Scientist: Which surface of the target does this nanobody cover? The target is an antibiotic biosynthesis monooxygenase from Propionibacteriaceae.

Target sequence: MSYQVIAQYRARPDTADQVAELLPRLAAASRTEAGCQAYTVNRDLEDTARFVIVETYRTAEDLATHRETEHFNEIAVGQIIPLLAHREVSAGQLDPV

Starting binder: QVQLVESGGGLVQPGGSLRLSCAASGSDISDSDVGWYRQAPGKQRELVAHITIGGRIIYADSVKGRFTISRDNAKNTVYLQMNSLKPEDTAVYYCNELTGKLVDARGNFYRWSNSWGQGTQVTVSS

Structure prediction before any mutation:
């Protein structure tokens, strides 16, 4: 069983390349977490300000742990979020009983 | 529908103090990550202070020791106490809240989104 996260980011028009530079660093740090099973970053080929991040955790508690990490708070909260026009995150259990 | 309304901005001399407020409606800030960001003229928006839902507080290095973020859950309001203000603190200050809700009947799927306020101007000049 796993807990799936889909994050949708839209950068402001003038910040898209900065977001594209920061996201791989967040992904690499996030993959070091014991509870992170996968972390991929995807940039929309037609709307280059749009990014989709697909994350997989062992449990919902491991997602909560991810949001308290130093790398999440320094990179996502401190550097990426201020560059975004929009951020939406959806999460749920992939393998329901 | 989440709405965030900032207030408390104004003109202040260097060394002065201001207290910003962010009143939330349509959400419960006790269930949210909340923060303050700012944008100075000609600069990009930057983090000032953030409180996670778990209570961890993070400050930008430039404001550490001078600014204090807090929340009053009963008033559904986030505050930023700004002391020892400097000209470089001049900016529009924005409140941000990450709010979530259960989106399926069985309680297994959640959606979170960031909401921004309209901003309040802080000007520090002699």
């Amino acid at each position: 069983m796993s807990y799936q996260v889909i994050a949708q980011y839209r950068a402001r028009p003038d910040t898209a390349d900065q977001v594209a530079e920061l996201l791989p660093r967040l992904a690499a740090a996030s993959r070091t977490e014991a509870g992170c099973q996968a972390y991929t970053v995807n940039r929309d080929l037609e709307d280059t300000a749009r990014f989709v991040i697909v994350e997989t955790y062992r449990t919902a508690e491991d997602l909560a742990t991810h949001r308290e990490t130093e790398h999440f708070n320094e990179i996502a909260v401190g550097q990426i979020i201020p560059l975004l026009a929009h951020r939406e995150v959806s999460a749920g259990q992939l393998d329901p009983v | 529908q989440v709405q965030l309304v900032e207030s408390g901005g104004g003109l202040v001399q260097p060394g002065g103090s201001l207290r910003l407020s962010c009143a939330a409606s349509g959400s419960d800030i006790s269930d949210s990550d909340v923060g303050w960001y700012r944008q100075a003229p000609g600069k990009q928006r930057e983090l000032v202070a953030h409180i996670t839902i778990g209570g961890r507080i993070i400050y930008a290095d430039s404001v550490k020791g001078r600014f204090t973020i807090s929340r009053d859950n009963a008033k559904n309001t986030v505050y930023l106490q700004m002391n020892s203000l400097k000209p470089e603190d001049t900016a529009v200050y924005y409140c941000n809240e990450l709010t979530g809700k259960l989106v399926d009947a069985r309680g297994n799927f959640y959606r979170w989104s960031n909401s921004w306020g309209q901003g309040t101007q802080v000007t520090v000049s002699s």

Colleague: It covers an exposed strand and the helices beside it. The binder's CDR3 pairs backbone to backbone with target R87, V89 and A91, while its framework and other loops meet the helical stretch from R67 to L83. Numbering is sequential along each chain, with no antibody scheme. All structures and outcomes here are computed, with no measured affinities behind them. Each variant is compared with the reference, the best design so far.

Scientist: Is I53P, in CDR2, worth making?

Colleague: Probably not; binding is predicted to fall sharply. Isoleucine and proline both only graze target R67, though binder N114 loses a hydrogen bond to target R87. Proline may distort the loop, but the local contacts don't explain so large a drop.

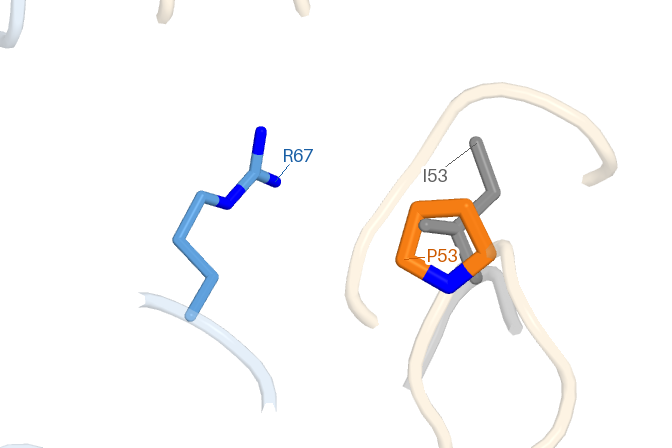
I53P near target R67, with the old side chain gray, the new one orange and target residues blue. In every panel, a dashed line is a polar contact in that particular model; the text follows the consensus of the predictions, so the two can differ.

Scientist: Can the N114M variant, in CDR3, out-bind the reference?

Colleague: Yes, it is predicted to. Methionine gives up asparagine's side-chain hydrogen bond to target R87 but keeps the backbone pairing, and lies against L84 and H86 as well as R87. Binder W116 also gains contact with target P82 and a hydrogen bond to the L84 backbone. A longer, nonpolar side chain seems to fill this spot better. N114M joins the reference.

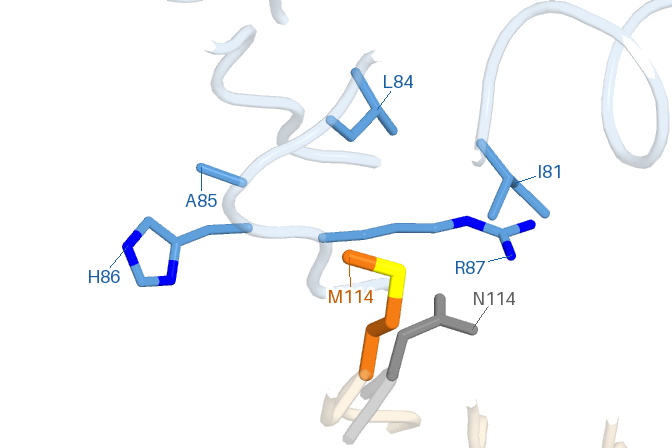
N114M with target I81, L84, A85, H86 and R87.

Scientist: With I53E+L98E, in CDR2 and CDR3, would the nanobody hold the target more tightly or less?

Colleague: More tightly, by prediction. Position 53 has no lasting target contact with either residue. At 98, leucine only brushes target R67 and R87, whereas glutamate forms salt bridges with both. An acid between arginines is a plausible source of the gain, but neither mutation appears alone, so the credit stays with the pair. Both are carried forward.

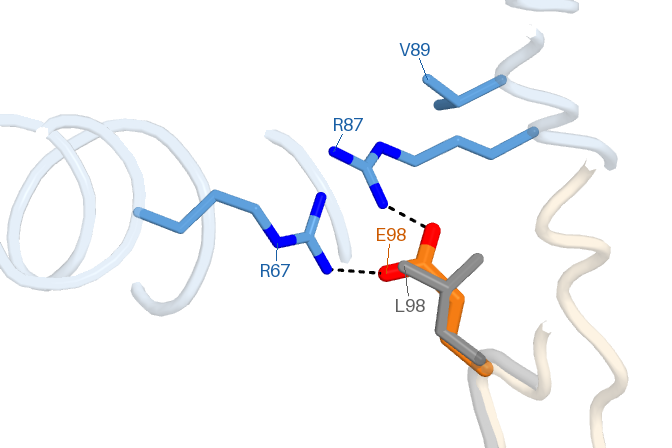
L98E with target R67, R87 and V89.

Scientist: Does R111I, in CDR3, improve, impair or maintain binding?

Colleague: It likely maintains predicted binding. Arginine has a salt bridge with target E88 and a hydrogen bond to S90. Isoleucine loses both but still rests against E88, and binder F109 gains contact with target A91. Those polar bonds may be worth little net, as is common where water competes. The reference keeps R111.

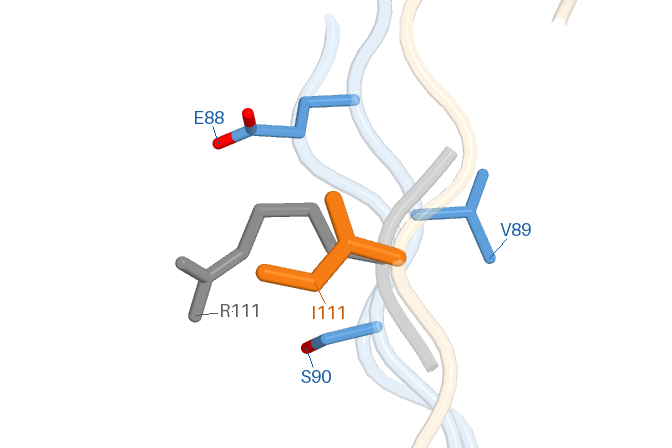
R111I with target E88, V89 and S90.

Scientist: Is D33W, in CDR1, a gain-of-affinity mutation?

Colleague: No, predicted affinity is about the same. Aspartate's salt bridge with target R67 gives way to tryptophan lying against R67 and F72, while binder F109 shifts from target G92 to S90 and A91. The new packing may simply offset the lost charge pair. D33 stays.

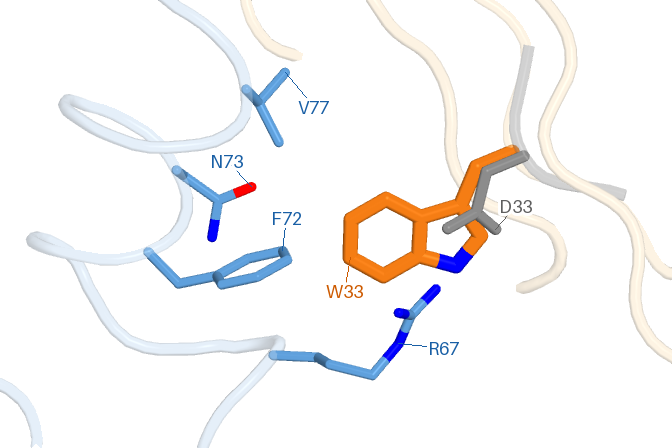
D33W with target R67, F72, N73 and V77.

Scientist: What about F109A, in CDR3? Is it worth it?

Colleague: Not for binding; no real change is expected. Phenylalanine sits against target G92, and alanine hardly reaches A91 or G92. Removing the ring costs so little that it probably isn't an anchor. The reference is unchanged.

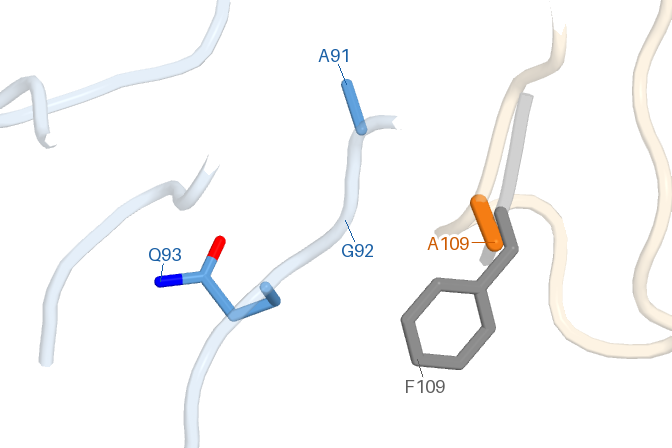
F109A with target A91, G92 and Q93.

Scientist: Can F109Y, at the same position, beat the reference?

Colleague: No, it ties in the predictions. Tyrosine keeps the contact with target G92, adds A91 and hydrogen-bonds to the Q93 backbone. With alanine also level, this position seems tolerant, and extra contacts need not mean extra affinity. F109 stays.

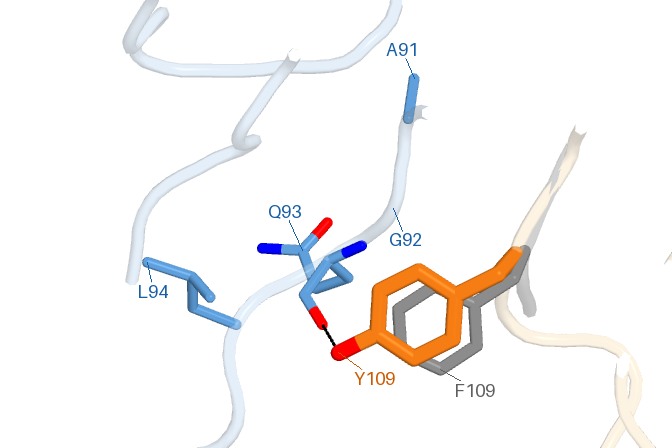
F109Y with target A91, G92, Q93 and L94.

Scientist: Would S113D, in CDR3, help or hurt?

Colleague: Neither, according to the model. Serine just skims target R87 and E88, and aspartate puts a negative charge near that of E88. Repulsion might be expected, but perhaps water screens it or nearby R87 offsets it. The reference keeps serine.

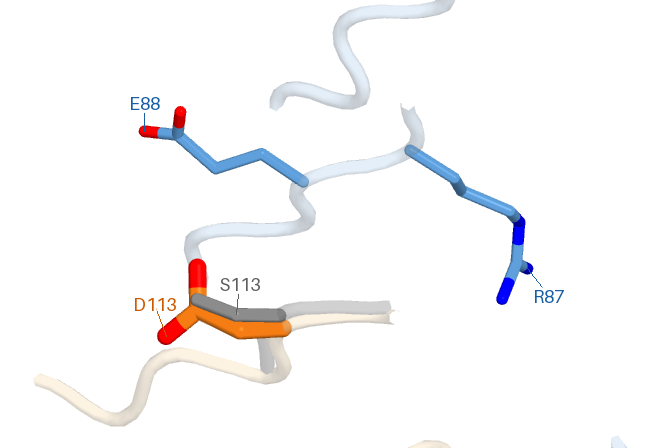
S113D with target R87 and E88.

Scientist: What is the estimate for N96T, at the base of CDR3?

Colleague: It likely impairs binding, as modelled. Asparagine has only a glancing contact with target I81, and threonine has no steady contact. The larger changes are elsewhere: binder M114 loses target L84, H86 and its backbone bond to R87, while binder T52 and G54 gain hydrogen bonds to target E68. I infer that N96 helps hold CDR3 in position, so it stays.

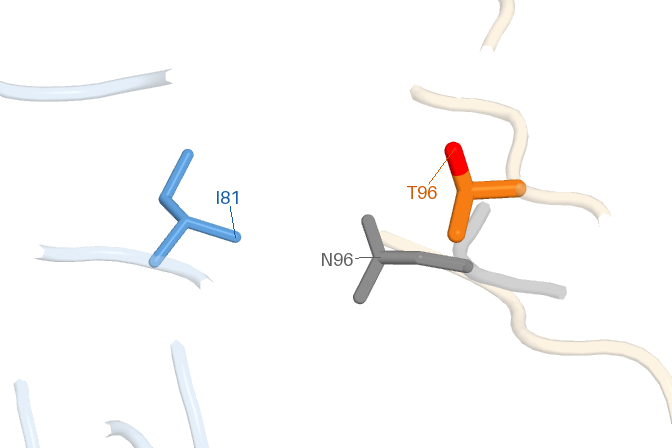
N96T near target I81.

Scientist: Does R56V+Y110D, in CDR2 and CDR3, raise affinity?

Colleague: No, it reduces predicted affinity. At 56, arginine and valine both make only marginal contact with target E68 and N73. At 110, aspartate keeps tyrosine's backbone bond to target A91 and adds a hydrogen bond to Y3. These contacts don't explain the loss. The binder does become more negative against an acidic target, which might matter, but neither mutation can be singled out. Both are dropped.

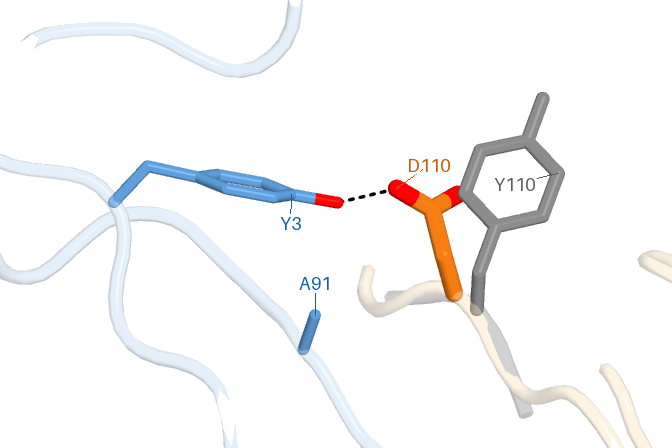
Y110D with target Y3 and A91.

Scientist: Back in CDR1, is D33Y worthwhile?

Colleague: Not for binding, which is expected to hold level. Tyrosine trades the salt bridge with target R67 for contact with V77. Binder T52 gains a hydrogen bond, and R56 a salt bridge, to target E68. As with tryptophan, the original charge pair looks replaceable, but the reference keeps D33.

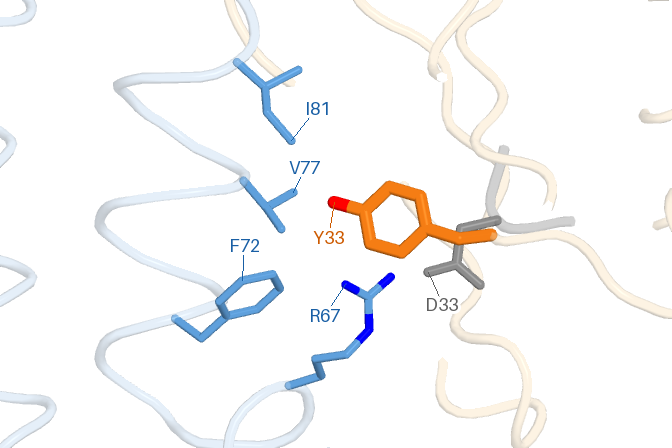
D33Y with target R67, F72, V77 and I81.

Scientist: Can the M114S variant outdo the reference?

Colleague: No, it is predicted to fall far short. Serine keeps the backbone pairing and contact with target R87 and adds a hydrogen bond to that residue's backbone, but loses L84 and H86. Binder F109 picks up target S90 and A91, evidently without compensating. Both serine and asparagine trail methionine, which suggests that nonpolar reach matters more here than extra hydrogen bonding. M114 stays.

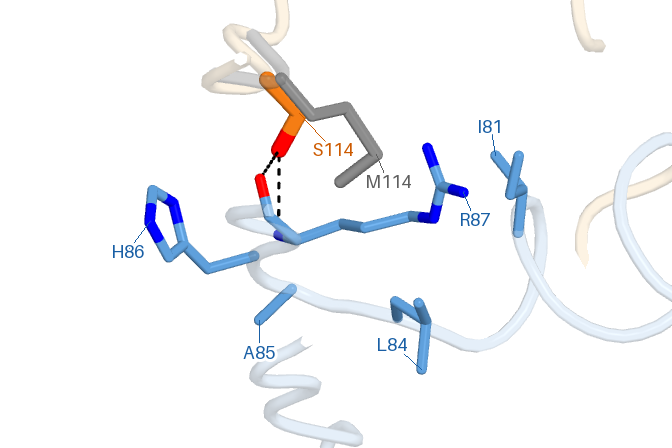
M114S with target I81, L84, A85, H86 and R87.

Scientist: Would N96S leave the binder with a firmer grip or a weaker one?

Colleague: A much weaker one, in the predictions. Serine loses the faint contact with target I81, and the threonine pattern repeats: binder M114 lets go of target L84, H86 and the R87 backbone, while binder T52 and G54 engage target E68. Serine is unbranched, so threonine's branching can't be the shared cause. More likely, asparagine's amide supports the loop in a way neither hydroxyl can. N96 remains.

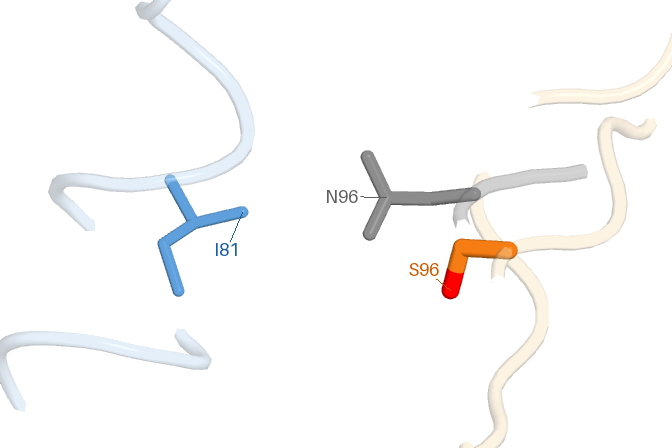
N96S near target I81.

Scientist: How would you rate I58L+Y110I, in CDR2 and CDR3?

Colleague: It likely leaves predicted binding where it is. Leucine at 58 has a lighter contact with target N73 than isoleucine does. At 110, the bond to target A91 survives, as it runs through the backbone and needs no ring. Neither mutation is kept.

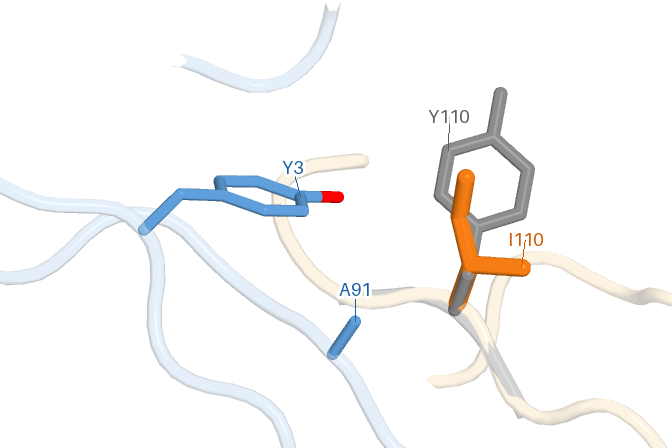
Y110I with target Y3 and A91.

Scientist: Does R111K bring a gain in affinity?

Colleague: No, computed affinity is essentially unchanged. Lysine preserves the packing and salt bridge with target E88 but loses the hydrogen bond to S90, while binder F109 gains target S90 and A91. Since uncharged isoleucine also ties, the retained charge is probably not the reason. R111 stays.

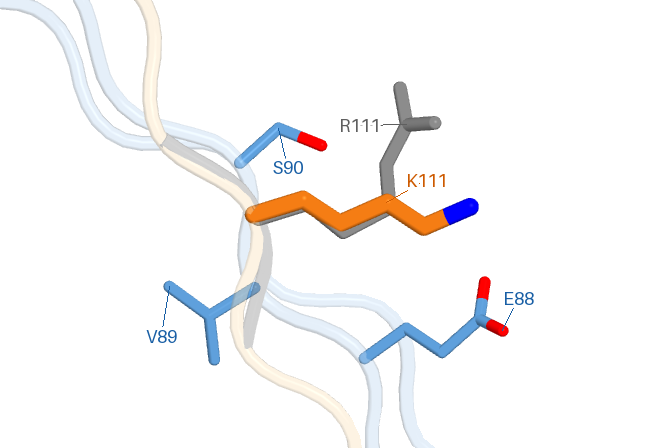
R111K with target E88, V89 and S90.

Scientist: Is G107T, in CDR3, worth a try?

Colleague: Probably, yes; a gain in binding is predicted. Glycine has no stable target contact, whereas threonine pairs its backbone with target Q93 and rests against P96. Binder N108 now touches target Y3 and hydrogen-bonds to it through its own backbone, and F109 reaches target S90. Threonine is less flexible than glycine and favors extended backbones, so it plausibly lengthens the strand pairing. G107T enters the reference.

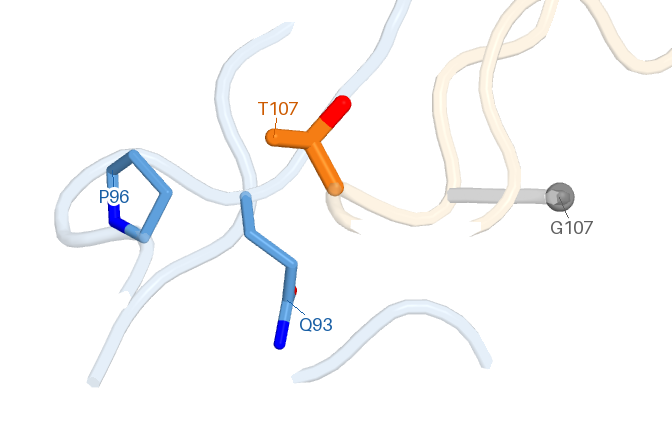
G107T with target Q93 and P96, the old binder laid onto the new pose.

Scientist: Can Y110I alone out-bind this reference?

Colleague: No, the prediction is a tie. Isoleucine keeps tyrosine's backbone bond to target A91, although binder R111 loses its salt bridge with target E88. The aromatic ring seems dispensable, but Y110 is retained.

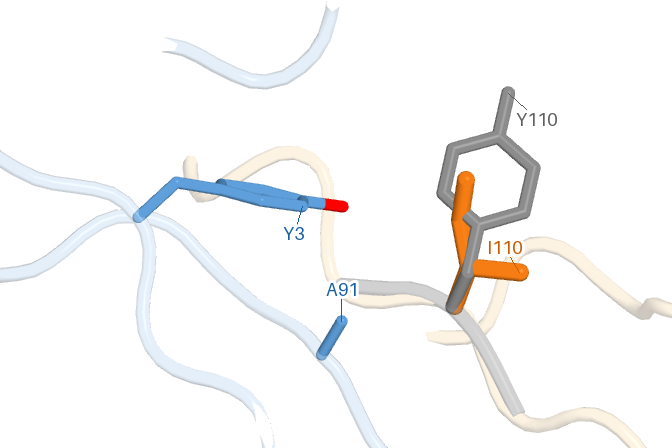
Y110I with target Y3 and A91.

Scientist: Would R111V strengthen or weaken binding?

Colleague: Neither, as computed. Valine stays against target E88 without arginine's salt bridge. That fits isoleucine and lysine: all keep the packing, and charge appears optional. The reference keeps arginine.

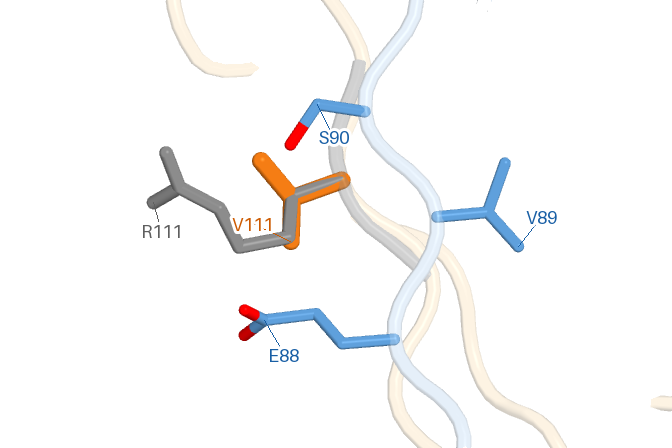
R111V with target E88, V89 and S90.

Scientist: Which design comes out best overall?

Colleague: The one carrying I53E+L98E+G107T+N114M. It is predicted to bind far better than the start, and its interface is modelled with confidence.

Final binder: QVQLVESGGGLVQPGGSLRLSCAASGSDISDSDVGWYRQAPGKQRELVAHITEGGRIIYADSVKGRFTISRDNAKNTVYLQMNSLKPEDTAVYYCNEETGKLVDARTNFYRWSMSWGQGTQVTVSS

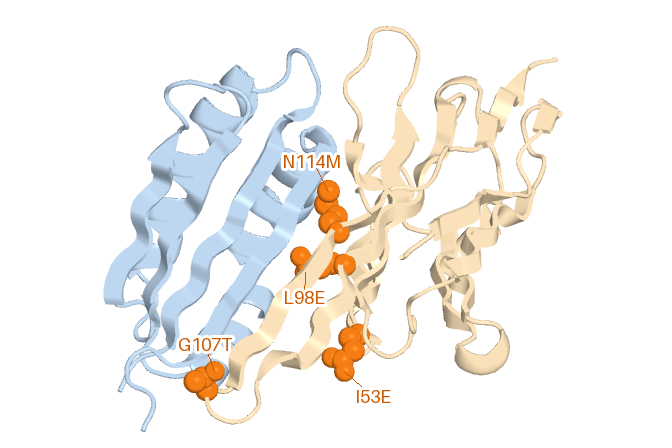
The whole final complex, with the target pale blue, the binder pale orange and the side chains that differ from the start as orange spheres.

Scientist: So what does this target want from a binder?

Colleague: The predictions favor a long backbone pairing with its exposed strand: binder M114, W112, Y110 and T107 against target R87, V89, A91 and Q93. They favor a long nonpolar side chain at 114 to reach target L84 and H86, threonine over glycine at 107, and asparagine at 96, apparently as a support. Glutamate at 98 suits target R67 and R87, though its predicted benefit is seen only in company with I53E.

Binder Y37, L47, H50 and W116 cover the largely nonpolar patch of target V77, G78, I81 and P82, and W112 meets target L63, V89 and A91. No variant changes these, so their importance is inferred from contacts alone. Binder positions 33, 109 and 111 tolerate varied side chains, as 110 does isoleucine and 113 aspartate, with no predicted gain. The predictions argue against proline at 53, serine or threonine at 96, short polar residues at 114, and the combination R56V+Y110D.